Interviewer: The target is a DUF3284 domain-containing protein from Pasteurella, possibly a single domain of it: MQADYYLSVSPQQLHHFLIQNFCKEMGVQAVTSGQEFTQKIGKKEQQSYRVIVKNCQQYDRFTLEYHTNLGINIVDYHITPQQNGVNVHYSEEYHTDKFLYKTNYWLVGSLWQWFFLRKKRRLFKQIEQYILQEQK

The starting design is a minibinder of 67 residues: DAFDKERDELERIYDRVEYALKKLASKVGGKDGEKAKKKVDEILSYLRDQIEFNLIQNPPLFFWKKQ

A model of the two together, with the target as the first chain:
Amino acid sequence: MQADYYLSVSPQQLHHFLIQNFCKEMGVQAVTSGQEFTQKIGKKEQQSYRVIVKNCQQYDRFTLEYHTNLGINIVDYHITPQQNGVNVHYSEEYHTDKFLYKTNYWLVGSLWQWFFLRKKRRLFKQIEQYILQEQK
Amino acid sequence: DAFDKERDELERIYDRVEYALKKLASKVGGKDGEKAKKKVDEILSYLRDQIEFNLIQNPPLFFWKKQ
């Protein structure tokens, strides 16, 4: 699934924001391509996940590969400059045997994807507002 | 906290979808109605998995939002 989001911020601001939040979650100060982390899920941590930084290209790309008991999901943020801001091309590529059994539900899957992409639009607007307020 | 609020919102949406889908399936009578109920349960299981996965991968977007 994929979508495009426009933000009135610089590529550097958005890329730094995503990396900083990821680093804070992982408990590190910096991250480079190829690094791998293991984390526990939520406050009732009965599960763990592994995340691999597939690409951390300065001001352009941030790619994460999540390995969970639900499957593997590759999350990609591709940042391109626009006139007075950036376009973020967000994409997810999900790989699981569980979804192969449910190929007959692609219309229902598309509805959920639309719903989650719409929620992400609100999150990106909040990110934009946060970055612009921090400039002041 | 914002993560718990997001989880609660997604659970409420799941419950509303569950009610709506089960109500629609109950209007389909006979053997087709039983197939529809089975399909609804599979769809809801898929939705549950998708909600869980999004909560796992979205924290980089959430933790700063209320700071």

How does it sit on the target?

Designer: It has two helices but no reliable placement, so we cannot say what its residues touch. All structures and binding outcomes here are computed, and none is measured. Each mutant is compared with the template, the best design so far, from which it is made.

Interviewer: If we make E6S+I43L+I51Y in the binder, do we lose predicted affinity?

Designer: Yes, predicted affinity falls, so the template stays. The first helix loses a charge, and the second has two hydrophobic side chains reshaped. Neither design has a dependable pose to explain the loss.

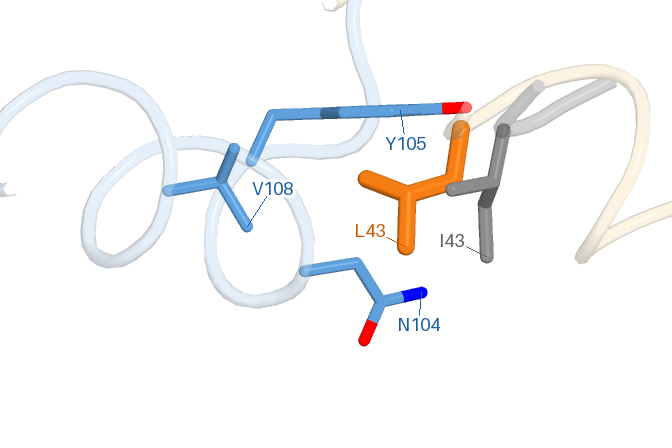
I43L near target N104, Y105 and V108, with the old binder laid onto the new pose, the old side chain gray, the new one orange and target residues blue. Here and below, any dashes link polar atoms that lie close in one sampled model; the discussion ignores those that don't recur across predictions.

Interviewer: What does L47W, in the second helix, do to modelled binding?

Designer: Nothing notable; predicted binding holds steady. Tryptophan offers a larger surface to bury, but the binder remains unplaced and we keep leucine.

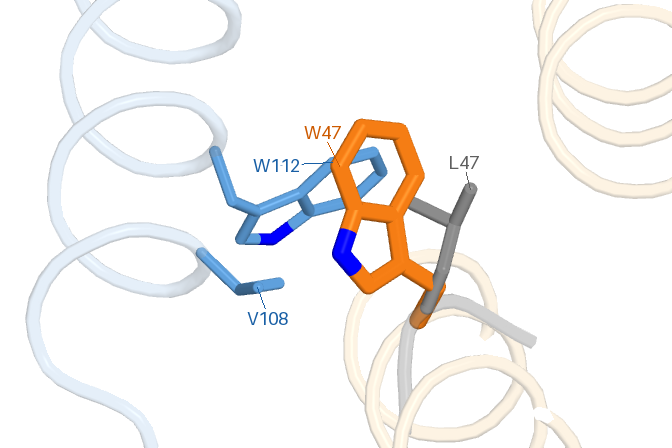
L47W with target V108 and W112.

Interviewer: After V17I, in the first helix, is the binder expected to attach better?

Designer: No, it is modelled to attach about as before. The extra methylene brings no definite pose, and the template is unchanged.

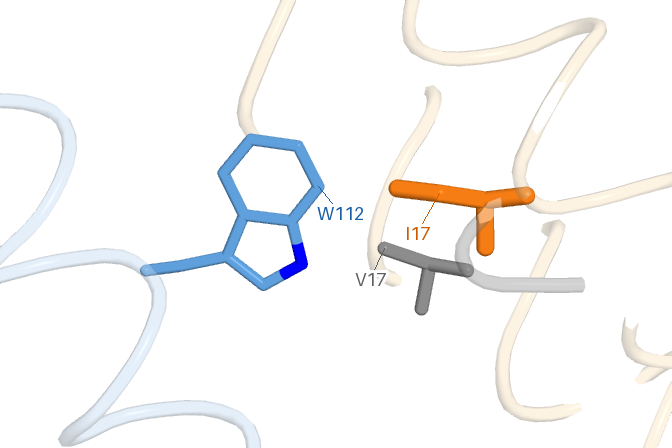
V17I with target W112.

Interviewer: How does E42Y+L47F+Q50V change computed affinity?

Designer: The prediction is that it probably stays the same. The second helix becomes more hydrophobic without finding a clear site, so none of these is kept.

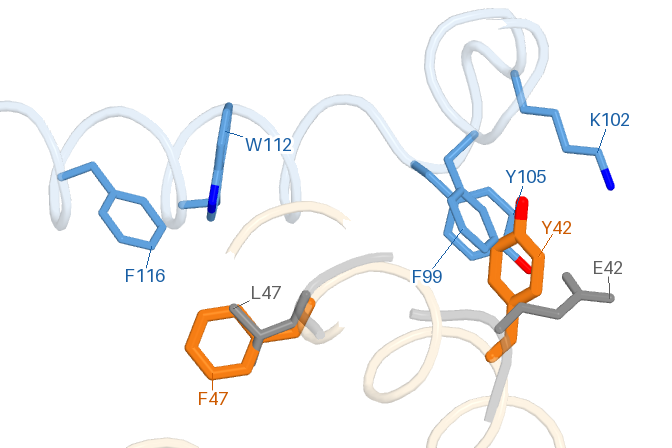
E42Y and L47F with target F99, K102, Y105, W112 and F116.

Interviewer: True or false: E9D+Y46F is predicted to bind less tightly than the template.

Designer: False; computed binding is roughly equal. Shortening an acid in the first helix and removing a hydroxyl in the second leaves the placement uncertain. The template stands.

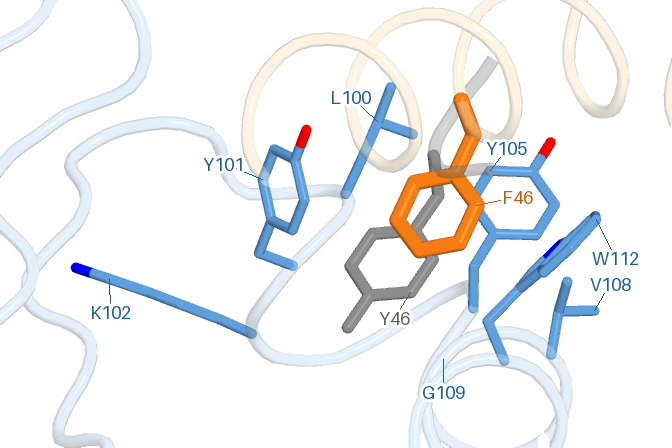
Y46F with target Y101, Y105, V108 and W112.

Interviewer: Do we lose predicted affinity with E42G+L47M+Q57K, all in the second helix?

Designer: No, affinity is expected to hold. The binder becomes more positive and gains a glycine, which generally loosens helices, but there is still no trustworthy pose. We stay with the starting design.

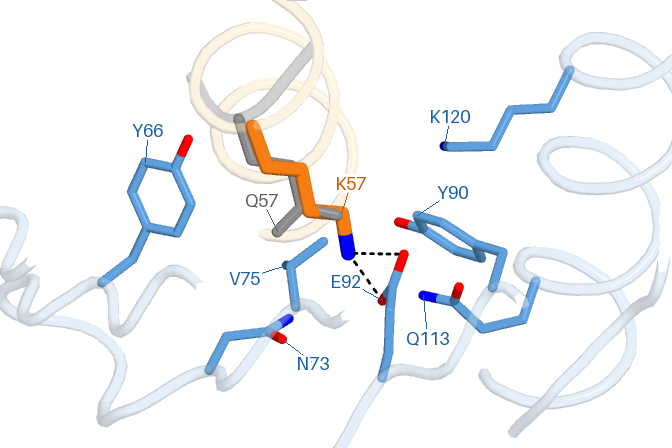
Q57K with target Y66, N73, Y90 and E92.

Interviewer: What is P60N expected to do to binding?

Designer: Predicted binding hardly moves. Replacing proline frees the backbone late in the second helix, yet the binder stays unsettled, and P60 remains.

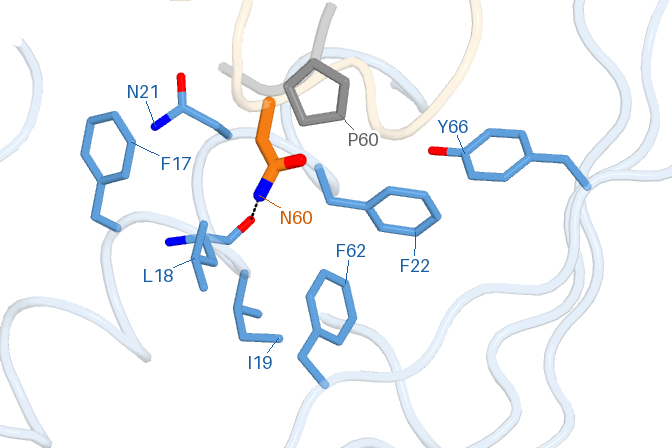
P60N with target F17, L18, N21 and F22.

Interviewer: Can you say whether E6K+F53E+W64L is modelled to attach better?

Designer: It is predicted to attach less well and is dropped. It reverses a charge in the first helix and removes two aromatic side chains from the second. Losing them may cost packing, but there are no reliable contacts to check.

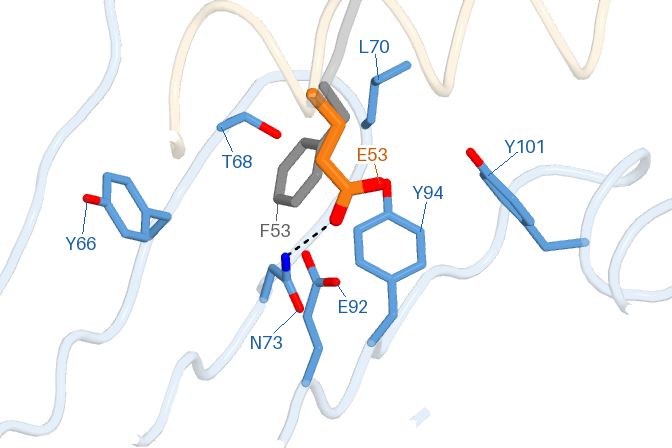
F53E with target Y66, T68, L70, N73 and Y94.

Interviewer: How does P59K, late in the second helix, change computed affinity?

Designer: It raises predicted affinity greatly, and this mutant becomes the template. The binder now has a well-defined pose, with K59 lying against target E25 and forming a salt bridge to it. The charge pair probably helps, and removing proline may also let the neighboring backbone fit the target.

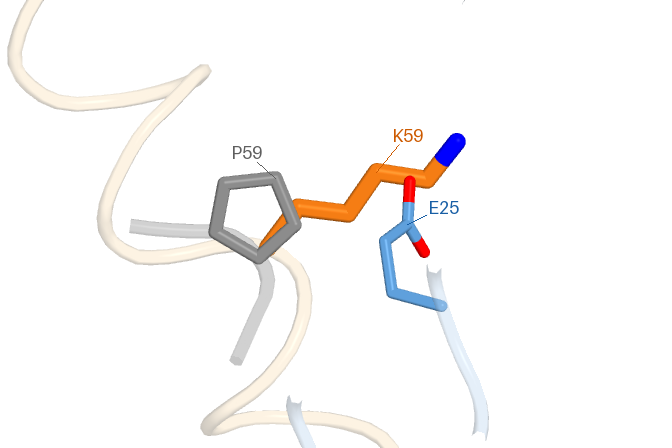
P59K with target E25.

Interviewer: True or false: Y46I+Q50M+K59Y is expected to bind less tightly than this new template.

Designer: In the template, Y46 rests on target Y101 and G109, Q50 on target F116, and K59 pairs with target E25. It is true: predicted binding is far weaker, so we discard it. I46 moves to target Y105 and V108, while binder E42 and I43 lose their hold on that tyrosine. M50 spreads over target G109, W112, Q113 and F116. Y59 still touches target E25 but cannot form a salt bridge. The lost charge pair and rearranged packing are both plausible causes.

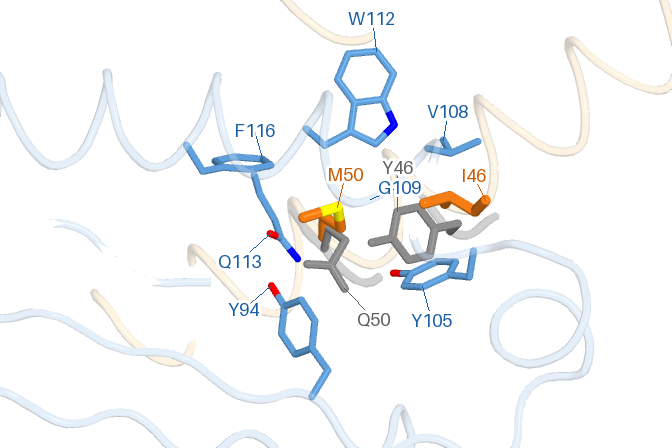
Q50M and Y46I with target Y105, V108, W112 and F116.

Interviewer: If we make Y46L+F53L, do we lose modelled affinity?

Designer: Y46 starts against target Y101 and G109, and F53 covers target T68, L70, G71, N73 and Y94. No, predicted affinity is kept, though the template stays. L46 meets target L100 and Y101, while L53 retains only target L70 and Y94. A new hydrogen bond from binder Q57 to target N73 may help offset the smaller footprint.

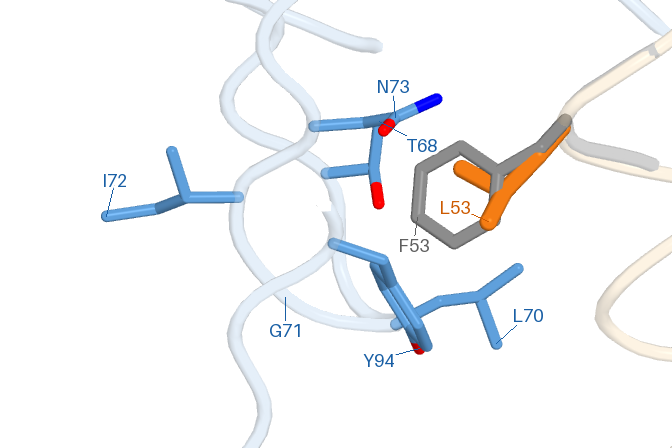
F53L with target T68, L70, N73 and Y94.

Interviewer: What does K39I+N58T+F63H do to predicted binding?

Designer: K39 grazes target Y105, N58 hydrogen-bonds to target K120, and F63 lies along target N21, K24 and E25. Modelled binding holds steady, and nothing is carried forward. I39 also just brushes the tyrosine, and T58 loses the hydrogen bond. H63 gains hydrogen bonds to the side chain and backbone of target E25, so the polar gains and losses may cancel.

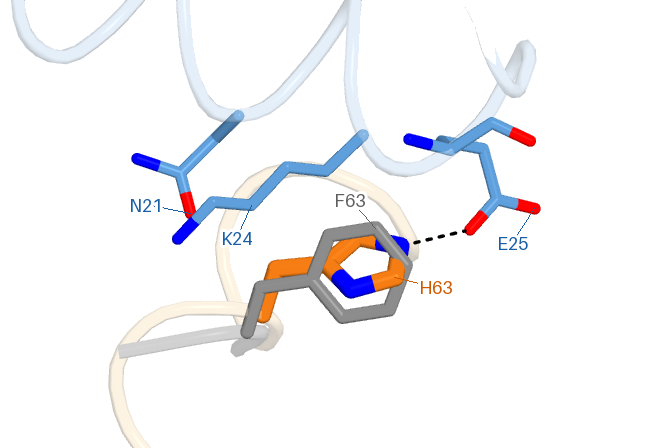
F63H with target N21, K24 and E25.

Interviewer: Is the binder expected to attach better after K39I+L47M+N54Q?

Designer: Beforehand, K39 skims target Y105, L47 leans on target W112, and N54 on target F116. Yes, it is predicted to attach better, and all three substitutions enter the template. I39 still makes little contact. M47 keeps its packing and adds a backbone hydrogen bond to target W112. Q54 keeps its own and hydrogen-bonds to target E92, plausibly because glutamine reaches farther. Binder Y46 also shifts toward target F99 and Q113. No substitution here is tested alone, so none can claim the gain.

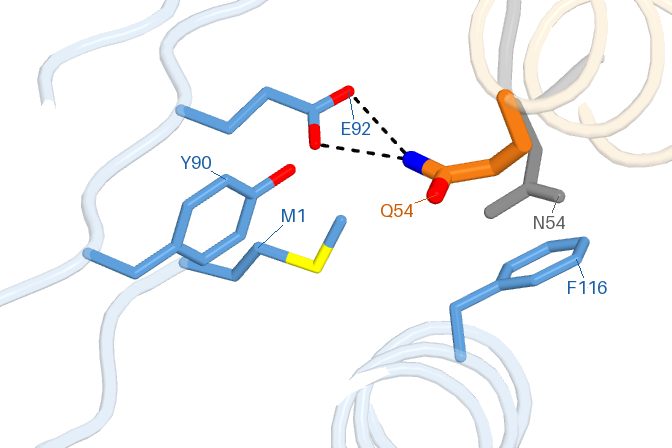
N54Q with target M1, Y90, E92 and F116.

Interviewer: How does L10T+I39V+I43L change computed affinity?

Designer: L10, in the first helix, contacts target F115, F116 and K119. I39 brushes target Y105, and I43 sits against target Y105 and V108. Affinity is probably unchanged, by the prediction, and we keep the template. T10 retains only target F116, and L43 only target V108. Perhaps in compensation, V39 settles onto target Y105 and binder E6 onto target K119.

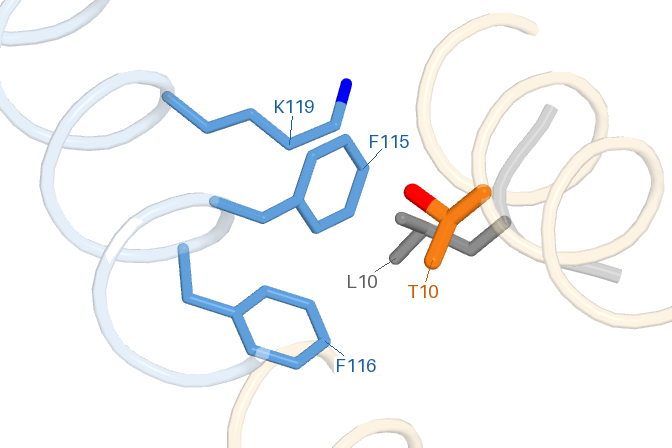
L10T with target F115, F116 and K119.

Interviewer: True or false: F53Y+F62E is predicted to bind less tightly than the template.

Designer: F53 now nestles among target Y66, T68, L70, N73 and Y94, while binder F62 touches target L123. True, it is computed to bind less tightly and is set aside. Y53 keeps those neighbors and adds hydrogen bonds to target T68 and the backbone of target G71 and I72. E62 still meets the leucine. A charge beside a hydrophobic residue may be costly, or the new hydroxyl's bonds may not repay its removal from water.

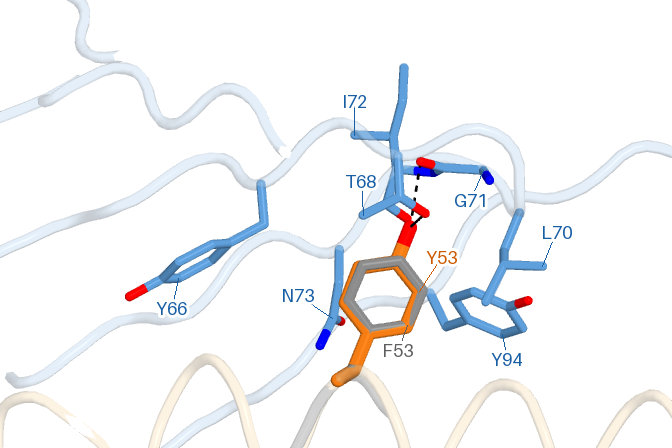
F53Y with target T68, G71, I72 and Y94.

Interviewer: If we make D49Y+F53Y+Q54N, do we lose modelled affinity?

Designer: D49 touches target L70 and Y94, hydrogen-bonds to the latter, and forms a salt bridge with target K98. F53 sits as just described, and Q54 reaches target E92 and F116. Yes, predicted affinity falls, and the template stands. Binder Y49 adds packing against target Y101 but loses both polar links, and N54 loses the bond to target E92. Y53 again hydrogen-bonds to target T68 and G71. The lost links could explain the drop, although F53Y, shared with the previous mutant, is also suspect.

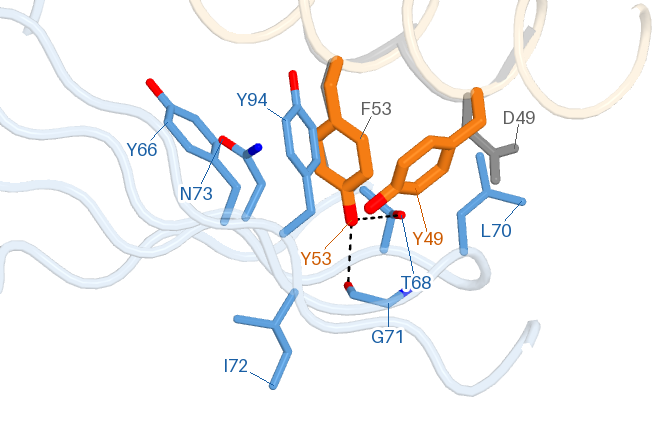
F53Y and D49Y with target T68, L70, G71 and Y94.

Interviewer: What is E42I+W64T expected to do to binding?

Designer: E42 lies against target Y105 and hydrogen-bonds to it, while W64 fits among target F17, Q126, I127 and Y130. The pair weakens predicted binding and is not kept. I42 touches target L100 and Y105 without that bond, and T64 makes no lasting contact. Threonine is probably too small for that largely hydrophobic patch, though either substitution could contribute.

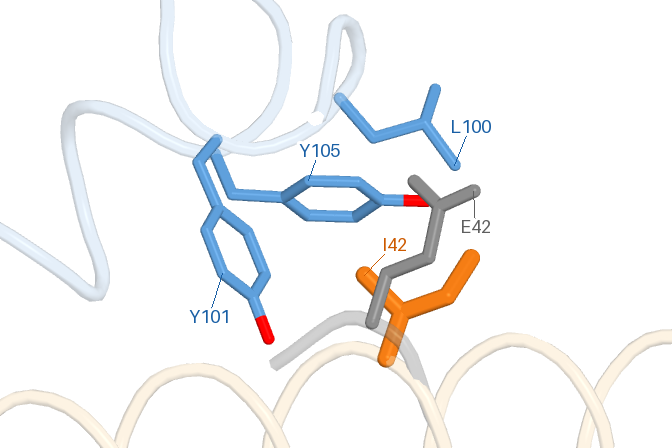
E42I with target L100, Y101 and Y105.

Interviewer: Is the binder predicted to attach better after P60F?

Designer: P60 rests against target N21 and E25. No, the mutant is expected to attach about as before, so proline stays. F60 reaches additional target residues, L18, F22, F62, L64 and Y77, while binder Y46 trades target F99 and Q113 for Y101. The contacts do not clearly explain why the added packing brings no gain.

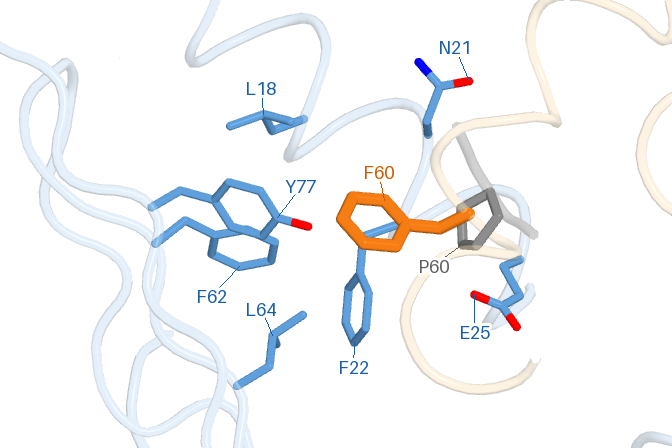
P60F with target L18, F22, F62, L64 and Y77.

Interviewer: How does I13T+W64F change computed affinity?

Designer: I13, in the first helix, touches target W112 and F115, and W64 lies among target F17, Q126, I127 and Y130. The pair probably raises affinity, by the prediction, and joins the template. T13 and F64 keep the same partners, so their contacts do not explain the gain or show which matters. Elsewhere, binder I39 gains target Y101 and binder E42 hydrogen-bonds to the backbone of target L100, while some other contacts lapse. The binder may be seated a little differently.

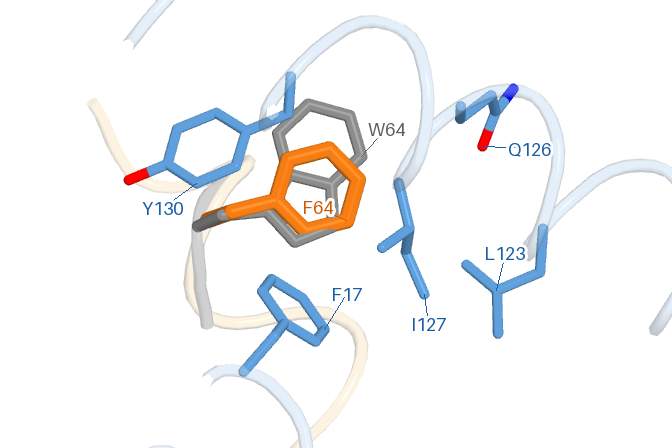
W64F with target F17, Q126, I127 and Y130.

Interviewer: Which design is best overall?

Designer: That last mutant, carrying I13T+K39I+L47M+N54Q+P59K+W64F. Its interface is confidently modelled, and it is predicted to bind far better than the start. Its sequence is: DAFDKERDELERTYDRVEYALKKLASKVGGKDGEKAKKIVDEILSYMRDQIEFQLIQNKPLFFFKKQ

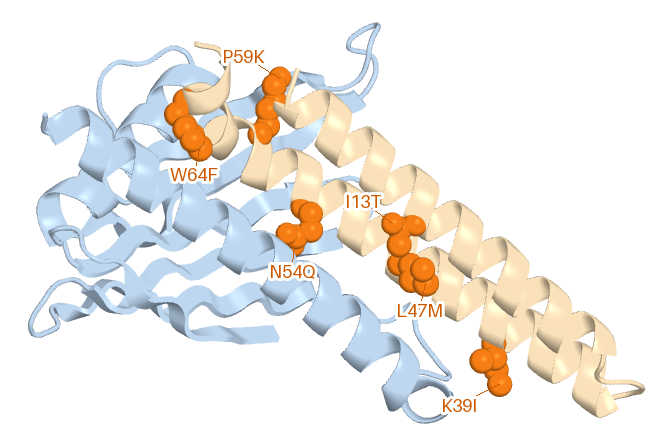
The final complex, with the target pale blue, the binder pale orange and side chains that differ from the start as orange spheres.

Interviewer: What does this target want from a binder?

Designer: The predictions favor a long second helix that combines hydrophobic packing with matched polar groups. The clearest evidence is for lysine in place of proline at binder position 59, facing target E25. Nearby, they favor an aromatic ring at 64 against target F17, I127 and Y130, and hydrophobic residues at 61 and 62 against target L123.

In the middle, binder Y46, M47, Q50 and I51 gather around target W112, and binder F53 covers target L70 and Y94, where leucine is also tolerated. The favored design has an acid at 49 for target K98, glutamines at 54 and 57 for target E92, and glutamate at 42 for target Y105 and the nearby backbone. The first helix adds L10 and T13 against target F115, with E6 and E9 pairing with target K119.

The predictions disfavor mutants that put a small polar residue at 64, an acid at 62 or tyrosine at 53, or that remove the salt bridges at 49 or 59. Those warnings all come from combined substitutions, so individual blame is uncertain. Extra contact alone is a poor guide, since phenylalanine at 60 touches much more of the target with no predicted gain.